User: The target is a DUF3127 domain-containing protein from a Flavobacteriales bacterium.

Target sequence: MEISGKITKIFDLKAFDSGFQLREFVVTTNEQYPQPLSMRFVNERCNILESFSEGDDVTAYCDIRGREYNGRYFVNLQAWKMEKLSQEQPTDDLLADEIPPQSNDVLLEESQEEDDLPF

Starting nanobody, numbered sequentially along the chain: EVQLVESGGGLVQPGGSLRLSCAASGRTSSILVMAWFRQAPGQEREFVAGIFWSDGGTLYADSVRGRFTNSRDNSKNTLYLQMNSLRAEDTAVYYCAALIFLDYYTPESPKAYDYWGQGTLVTVSS

In silico complex, binder last:
């Protein structure tokens, strides 16, 4: 299953005595009613989150896992892959001598430079 | 993260009663199950009682069923264990634990629990 949205939280790694590890994060969907979905990587896949930050727009690839216990049902989203969205914007060479781009796709100095680098 | 603080342990005579408390703080909205475990000297931690945080449903080990009552405070993140008809075999350090994810282990397994308190000693002796 693919879930796209913004990472709104990354939690600390949890390591268990058995050597099992997990790391929880939240992807909030870009819907009319945004859905904050708790997900986790397990074991060696926990390191995938080292390349991501809160605020990143991503697609998470998850398995939907269900558990029944004592007549109660629990659903977990177990991620196995994640990709950044919109990371493929070309670097701006528009400050070079080629073309000062006009308004909608080339004025990168406008808001992106005000705080920090994109990503 | 979740912090757990137990209280209410002490010395009590056989047949007596104690009430343990566990105050939870921090990321408590993510808790699915809270439970009591106990550990006697030279023994592994054993499940005593659990409560599903969403609806208050309870689970008990066979050794305490009918004698212990697990409950929670609706307005606060506090778990209680009312222990009645105490026996010498109930002597142990009692731990509060919180489970955030229910997936690989059952709630009766200590391996299922992400967060643990420091423990409170209960001694049942004449």
């Amino acid at each position: 299953m693919e879930i796209s949205g913004k990472i709104t939280k990354i939690f600390d790694l949890k390591a268990f005595d058995s050597g099992f590890q997990l790391r929880e994060f939240v992807v909030t969907t870009n819907e009319q009613y945004p859905q904050p979905l708790s997900m986790r990587f397990v074991n060696e896949r926990c390191n995938i989150l080292e390349s991501f930050s809160e605020g990143d727009d991503v697609t998470a690839y998850c398995d939907i896992r269900g558990r029944e216990y004592n007549g109660r049902y629990f659903v977990n989203l177990q991620a196995w892959k994640m990709e950044k969205l919109s990371q493929e914007q070309p670097t701006d060479d528009l400050l070079a001598d080629e073309i000062p781009p006009q308004s909608n796709d080339v004025l990168l100095e406008e808001s992106q430079e005000e705080d920090d680098l994109p990503f | 993260e979740v912090q757990l603080v137990e209280s209410g342990g002490g010395l009590v005579q056989p047949g007596g009663s104690l009430r343990l408390s566990c105050a939870a703080s921090g990321r408590t909205s993510s808790i699915l199950v809270m439970a009591w475990f106990r550990q006697a000297p030279g023994q592994e931690r054993e499940f005593v009682a659990g409560i599903f945080w969403s609806d208050g449903g309870t689970l008990y080990a066979d050794s305490v069923r009918g004698r212990f009552t697990n409950s929670r405070d609706n307005s606060k993140n506090t778990l209680y264990l009312q222990m009645n008809s105490l026996r010498a075999e109930d002597t142990a350090v009692y731990y509060c634990a919180a489970l955030i994810f229910l997936d690989y282990y059952t709630p009766e397994s200590p391996k299922a629990y992400d967060y643990w308190g420091q423990g409170t000693l209960v001694t049942v002796s004449s």

Expert: All structures and binding outcomes here come from computation, not from experimental measurement.

User: What does F52S/Y104R/P107M do to the starting binder?

Expert: Computed binding goes down. Originally, F52 in CDR2 rests on target Y69, R72 and F74. In CDR3, Y104 lies against target F20 and hydrogen-bonds to Q78, while P107 meets Y69. The variant has no reliable pose, and no single replacement can be blamed.

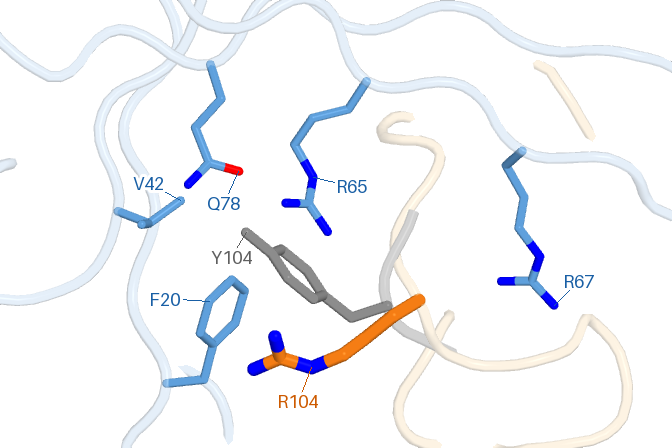
Y104R is overlaid on the earlier pose near target F20, R65 and Q78, with the old side chain gray, the new one orange and target residues blue. These views use one predicted model apiece and draw its polar contacts as dashes; the text follows the consensus of the predictions, so the two can differ.

User: And Y105M, in CDR3?

Expert: The modelled interaction gets weaker. Y105 hydrogen-bonds to target S18, and methionine lacks its hydroxyl. The variant cannot be placed with confidence, so the cause is uncertain.

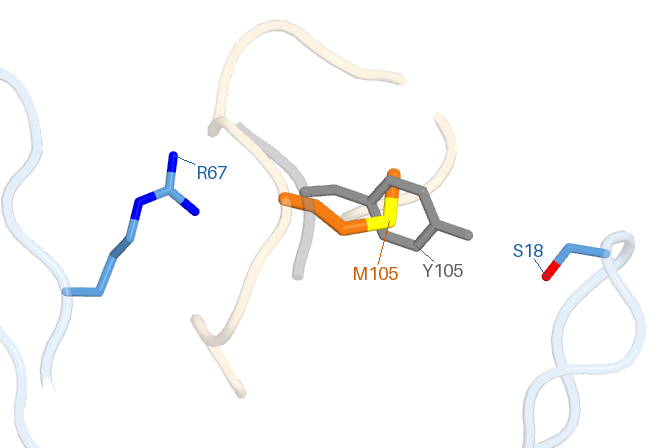
Y105M is overlaid on the earlier pose beside target S18 and R67.

User: What about G57Q, in CDR2?

Expert: The modelled interface deteriorates, again without a trustworthy pose. G57 only grazes target R72, so contacts explain little, and the start remains the baseline.

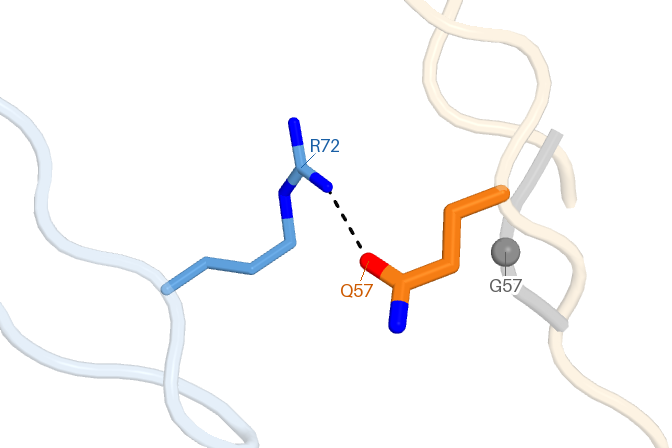
G57Q is shown near target R72.

User: How does Y104V/K111G/D114L fare?

Expert: Computed binding goes up, making this the baseline. Within CDR3, V104 trades tyrosine's contacts with target F20 and Q78 for a backbone hydrogen bond to R67. Position 111 skims target F16 either way. L114 keeps aspartate's contact with F16 and adds K14. A nonpolar side chain may suit that ring and lysine's hydrocarbon stem, but the step isolates no replacement.

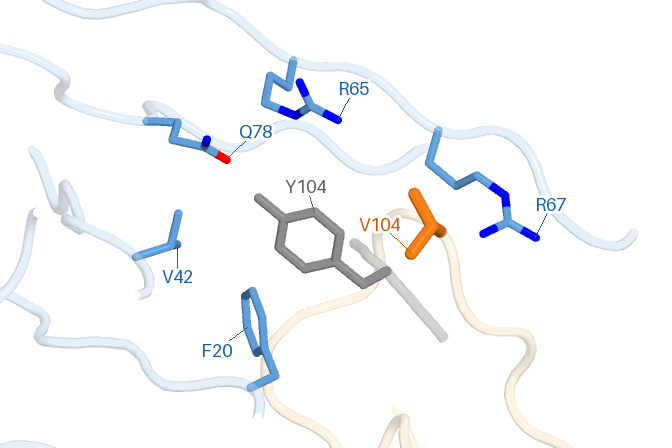
Y104V is shown with target F20, R67 and Q78.

User: What follows from F52W/L114Y?

Expert: The modelled interface improves, and both carry forward. W52 covers target Y69, R72 and F74 as phenylalanine does, while Y114 adds target A15 to K14 and F16. Elsewhere, binder I100 gains contact with K14, binder R27 comes near that like charge, and binder R45 loses a salt bridge to target D17.

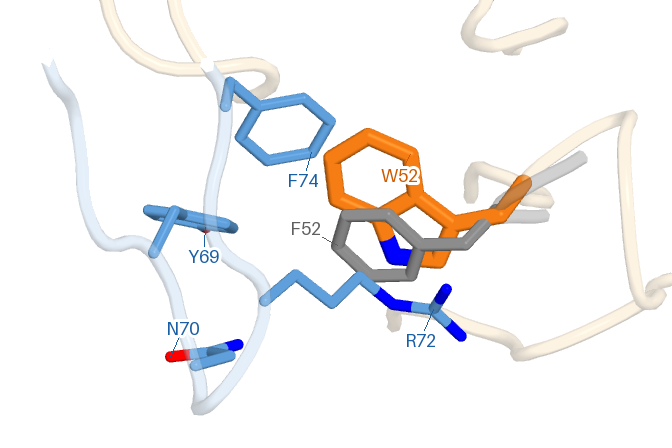
F52W is shown among target Y69, N70, R72 and F74.

User: What if the next step is the reversal W52F?

Expert: The modelled interaction gets stronger, so F52 returns to the baseline. It retains target Y69, R72 and F74 and also reaches N70, suggesting that the smaller ring fits better. The preceding gain therefore appears to come from L114Y.

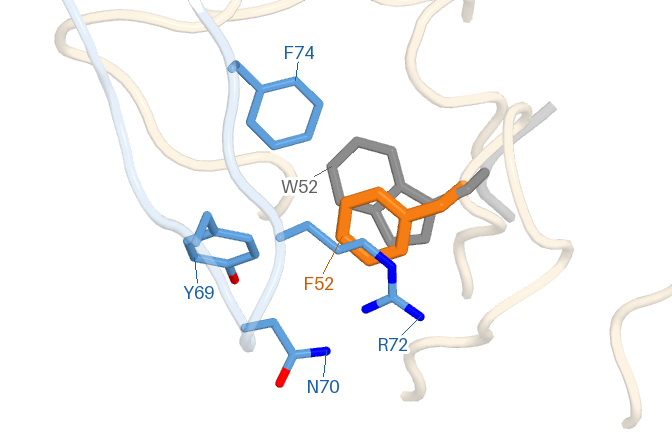
W52F is shown with target Y69, N70, R72 and F74.

User: What happens with Y105G?

Expert: Computed binding goes up, and glycine stays. Y105 by now makes a backbone hydrogen bond to target R67, which G105 preserves. The pose shifts: binder F101 leaves target F20 and N76 for K14, F16 and E24, and binder I100 loses K14. Glycine may let the loop settle differently, an option methionine would not offer.

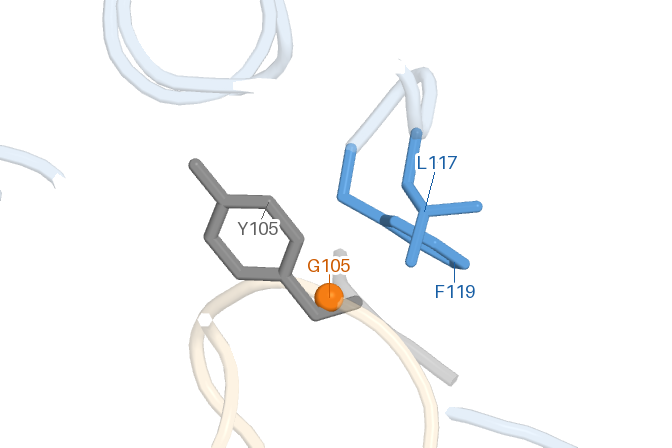
Y105G is shown with target L117 and F119, the old binder overlaid on the new pose.

User: And R27H, in CDR1?

Expert: The modelled interface deteriorates sharply. R27 lies against target F11 and forms a salt bridge with E24, despite the nearby positive K14. H27 keeps only F11. Histidine is shorter and mostly neutral, so the missing bridge is a likely cause.

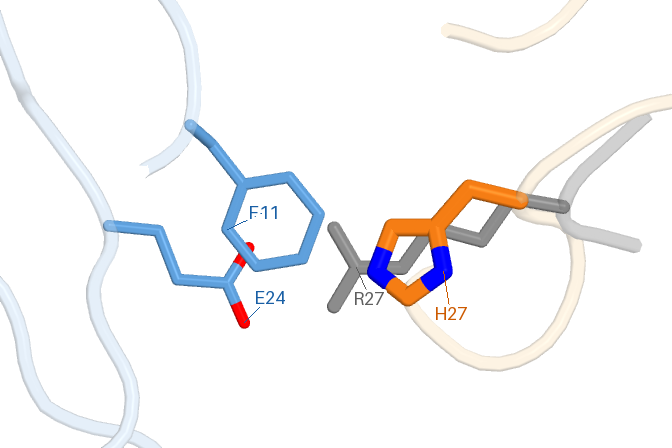
R27H is shown beside target F11 and E24.

User: What does V104L/Y114K give?

Expert: Computed binding goes down a long way. V104 now sits on target F20, and L104 adds F16. K114 keeps tyrosine's partners, target K14, A15 and F16, and hydrogen-bonds to the A15 backbone. However, binder F101 loses K14, F16 and E24 while regaining F20. That rearrangement, or a lysine beside target K14, may outweigh the additions.

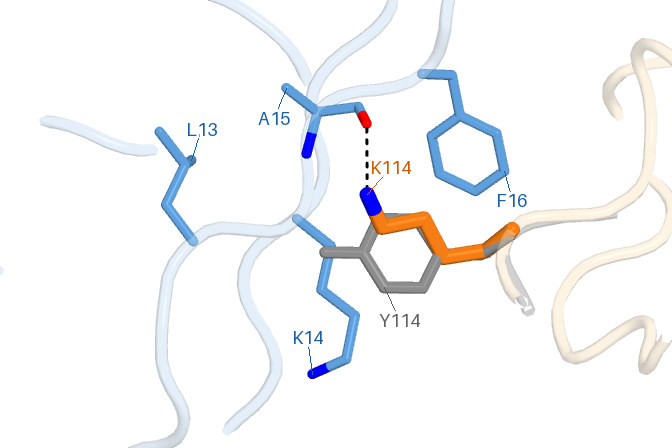
Y114K is shown alongside target K14, A15 and F16.

User: How about F52E?

Expert: The modelled interaction gets much weaker, with no dependable pose. F52 nestles among target Y69, N70, R72 and F74, and a charged carboxylate is probably a poor substitute against those rings.

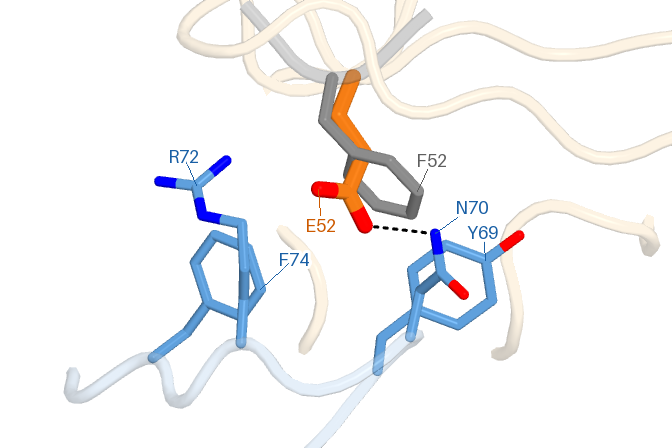
F52E is shown with target Y69, N70, R72 and F74.

User: What is the effect of F101L/Y114L?

Expert: The modelled interface deteriorates greatly. In CDR3, F101 spans target K14, F16, L22, E24 and R40, whereas L101 meets F16, F20 and L22. L114 loses target A15, and binder G105 loses its bond to R67. Both sites seem to prefer a broad ring, though their shares of the loss are unclear.

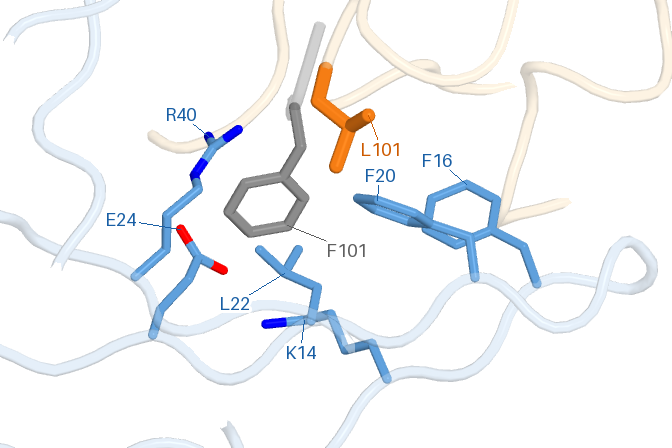
F101L is shown among target K14, F16, L22, E24 and R40.

User: And Y114N on its own?

Expert: Computed binding goes down. N114 holds on to target F16 but gives up K14 and A15. Asparagine is probably too small and polar to cover the stretch that tyrosine does.

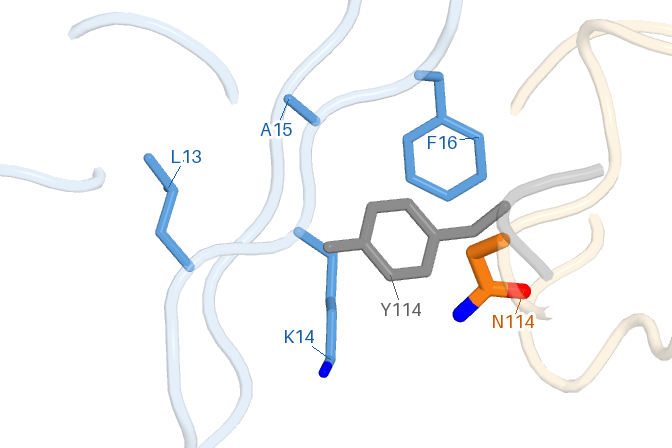
Y114N is shown next to target K14, A15 and F16.

User: What comes of F101Y/L102F?

Expert: The modelled interface improves, and the pair joins the baseline. Y101 keeps phenylalanine's contacts and adds a hydrogen bond to target E24, a good partner for a hydroxyl. Next along CDR3, F102 preserves leucine's backbone bond to target R67 and its packing with R67 and F74, and extends to Y69. Either or both could account for the gain.

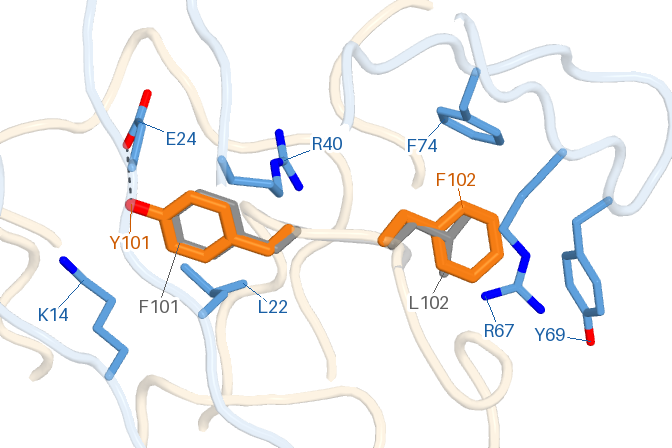
F101Y/L102F is shown with target E24, R40, R67, Y69 and F74.

User: How does F52E behave on this baseline?

Expert: Computed binding goes down steeply. E52 forms a salt bridge with target R72, but the ring's packing on Y69, N70, R72 and F74 disappears, and binder L32 loses F74 too. Charge pairing apparently cannot make up for that snug fit.

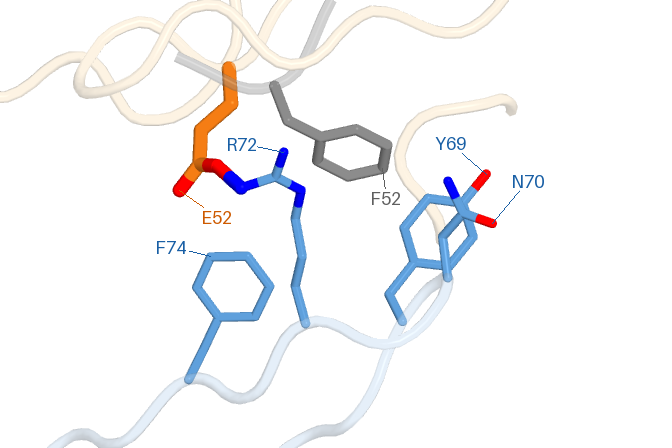
F52E is shown near target Y69, R72 and F74.

User: What about F52Y/D55E/D103E?

Expert: The modelled interaction gets weaker. Y52 keeps target R72 and F74 but loses Y69 and N70. E55 in CDR2 retains aspartate's salt bridge to R72. E103 in CDR3 retains the bridge to target R40, though its packing moves from F20 and R40 to L22 and N76. With charge pairing intact, altered fit is a plausible cause, but it cannot be pinned on one replacement.

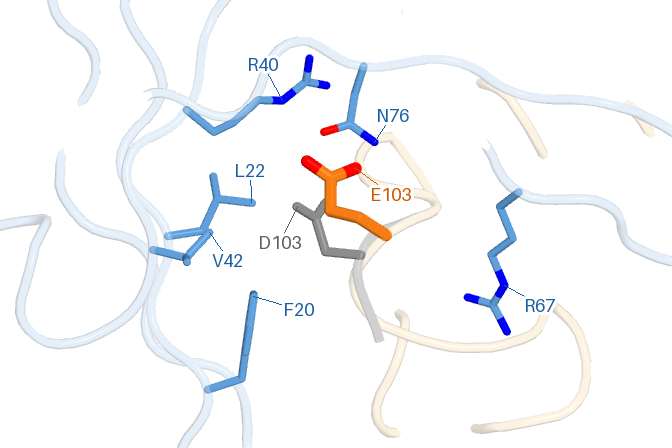
D103E is shown among target F20, L22, R40 and N76.

User: And F52V/Y113W?

Expert: The modelled interface deteriorates badly, and the pose is uncertain. Valine removes the ring that meets target Y69, N70, R72 and F74, while Y113 in CDR3 only brushes target F16. Earlier steps make F52V the likelier cause, though tryptophan's bulk may contribute.

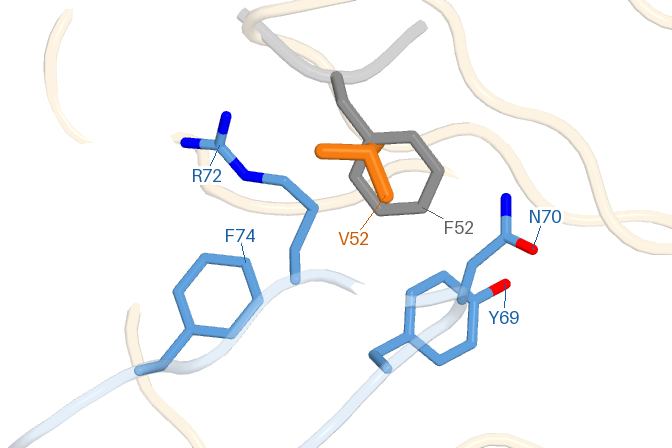
F52V is shown with target Y69, N70, R72 and F74.

User: What does Y101K/G105S/Y115G do?

Expert: Computed binding goes down heavily, leaving no credible pose. In the baseline, Y101 packs broadly and bonds to target E24, G105 bonds to R67, and Y115 in CDR3 hardly reaches K14. Lysine at 101 would bring a positive charge near target K14 and R40, but the replacements cannot be separated.

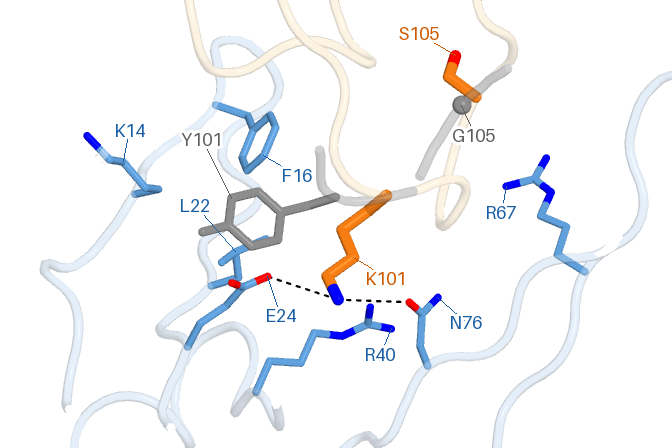
Y101K/G105S is shown with target K14, E24, R40 and R67.

User: And G111P?

Expert: The modelled interaction gets weaker. G111 skims target F16 and S18, P111 skims only F16, and binder Y101 loses target R40. With so little direct contact, proline may act by constraining CDR3.

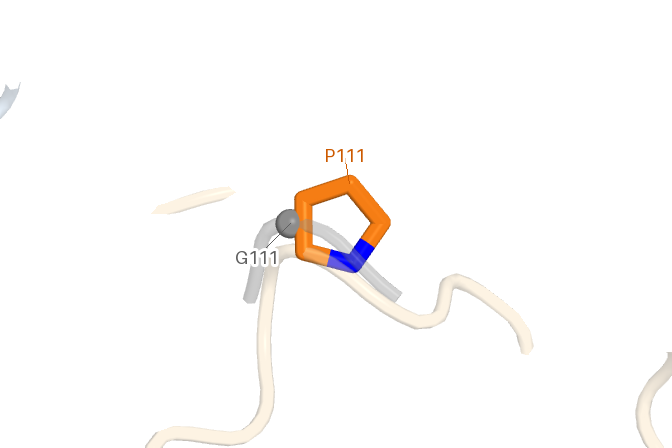
G111P is shown with no target residue close enough to draw.

User: Which design comes out best, and what does this target want?

Expert: The best carries F101Y/L102F/Y104V/Y105G/K111G/D114Y. Its predicted binding is far stronger than the start's, and its modelled interface is confident.

Final nanobody: EVQLVESGGGLVQPGGSLRLSCAASGRTSSILVMAWFRQAPGQEREFVAGIFWSDGGTLYADSVRGRFTNSRDNSKNTLYLQMNSLRAEDTAVYYCAALIYFDVGTPESPGAYYYWGQGTLVTVSS

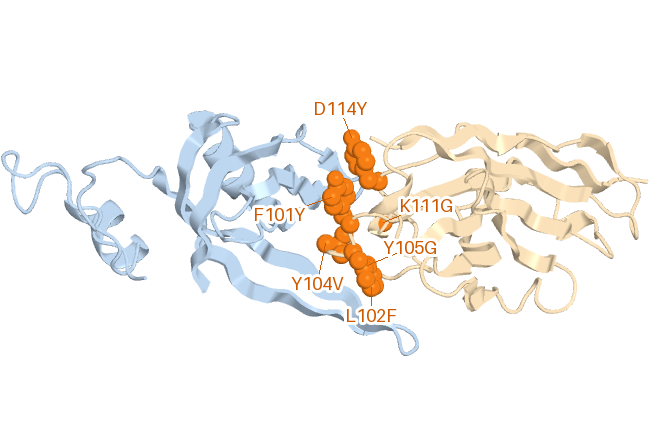
The final complex shows the target in pale blue, the binder in pale orange and side chains differing from the start as orange spheres.

The predictions favor aromatic side chains on both of the target's main patches. Around target Y69 and F74, they favor phenylalanine at binder 52, accompanied by F102. Around target K14 and F16, they favor tyrosine at binder 114, with Y101 stretching toward R40 and bonding to E24. Support for Y101 and F102 applies to the pair.

Salt bridges frame this packing: binder R27 to target E24, binder D55 to target R72, and binder D103 to target R40. Within CDR3, the best model has a compact valine at 104 against target F20, glycines at 105 and 111, and backbone bonds from 102 and 105 to target R67.

The predictions argue against glutamate or tryptophan at 52, histidine at 27, proline at 111, and giving up the ring at 114 or, less certainly, at 101. A new salt bridge or hydrogen bond does not rescue computed binding in the steps that sacrifice a well-fitted ring.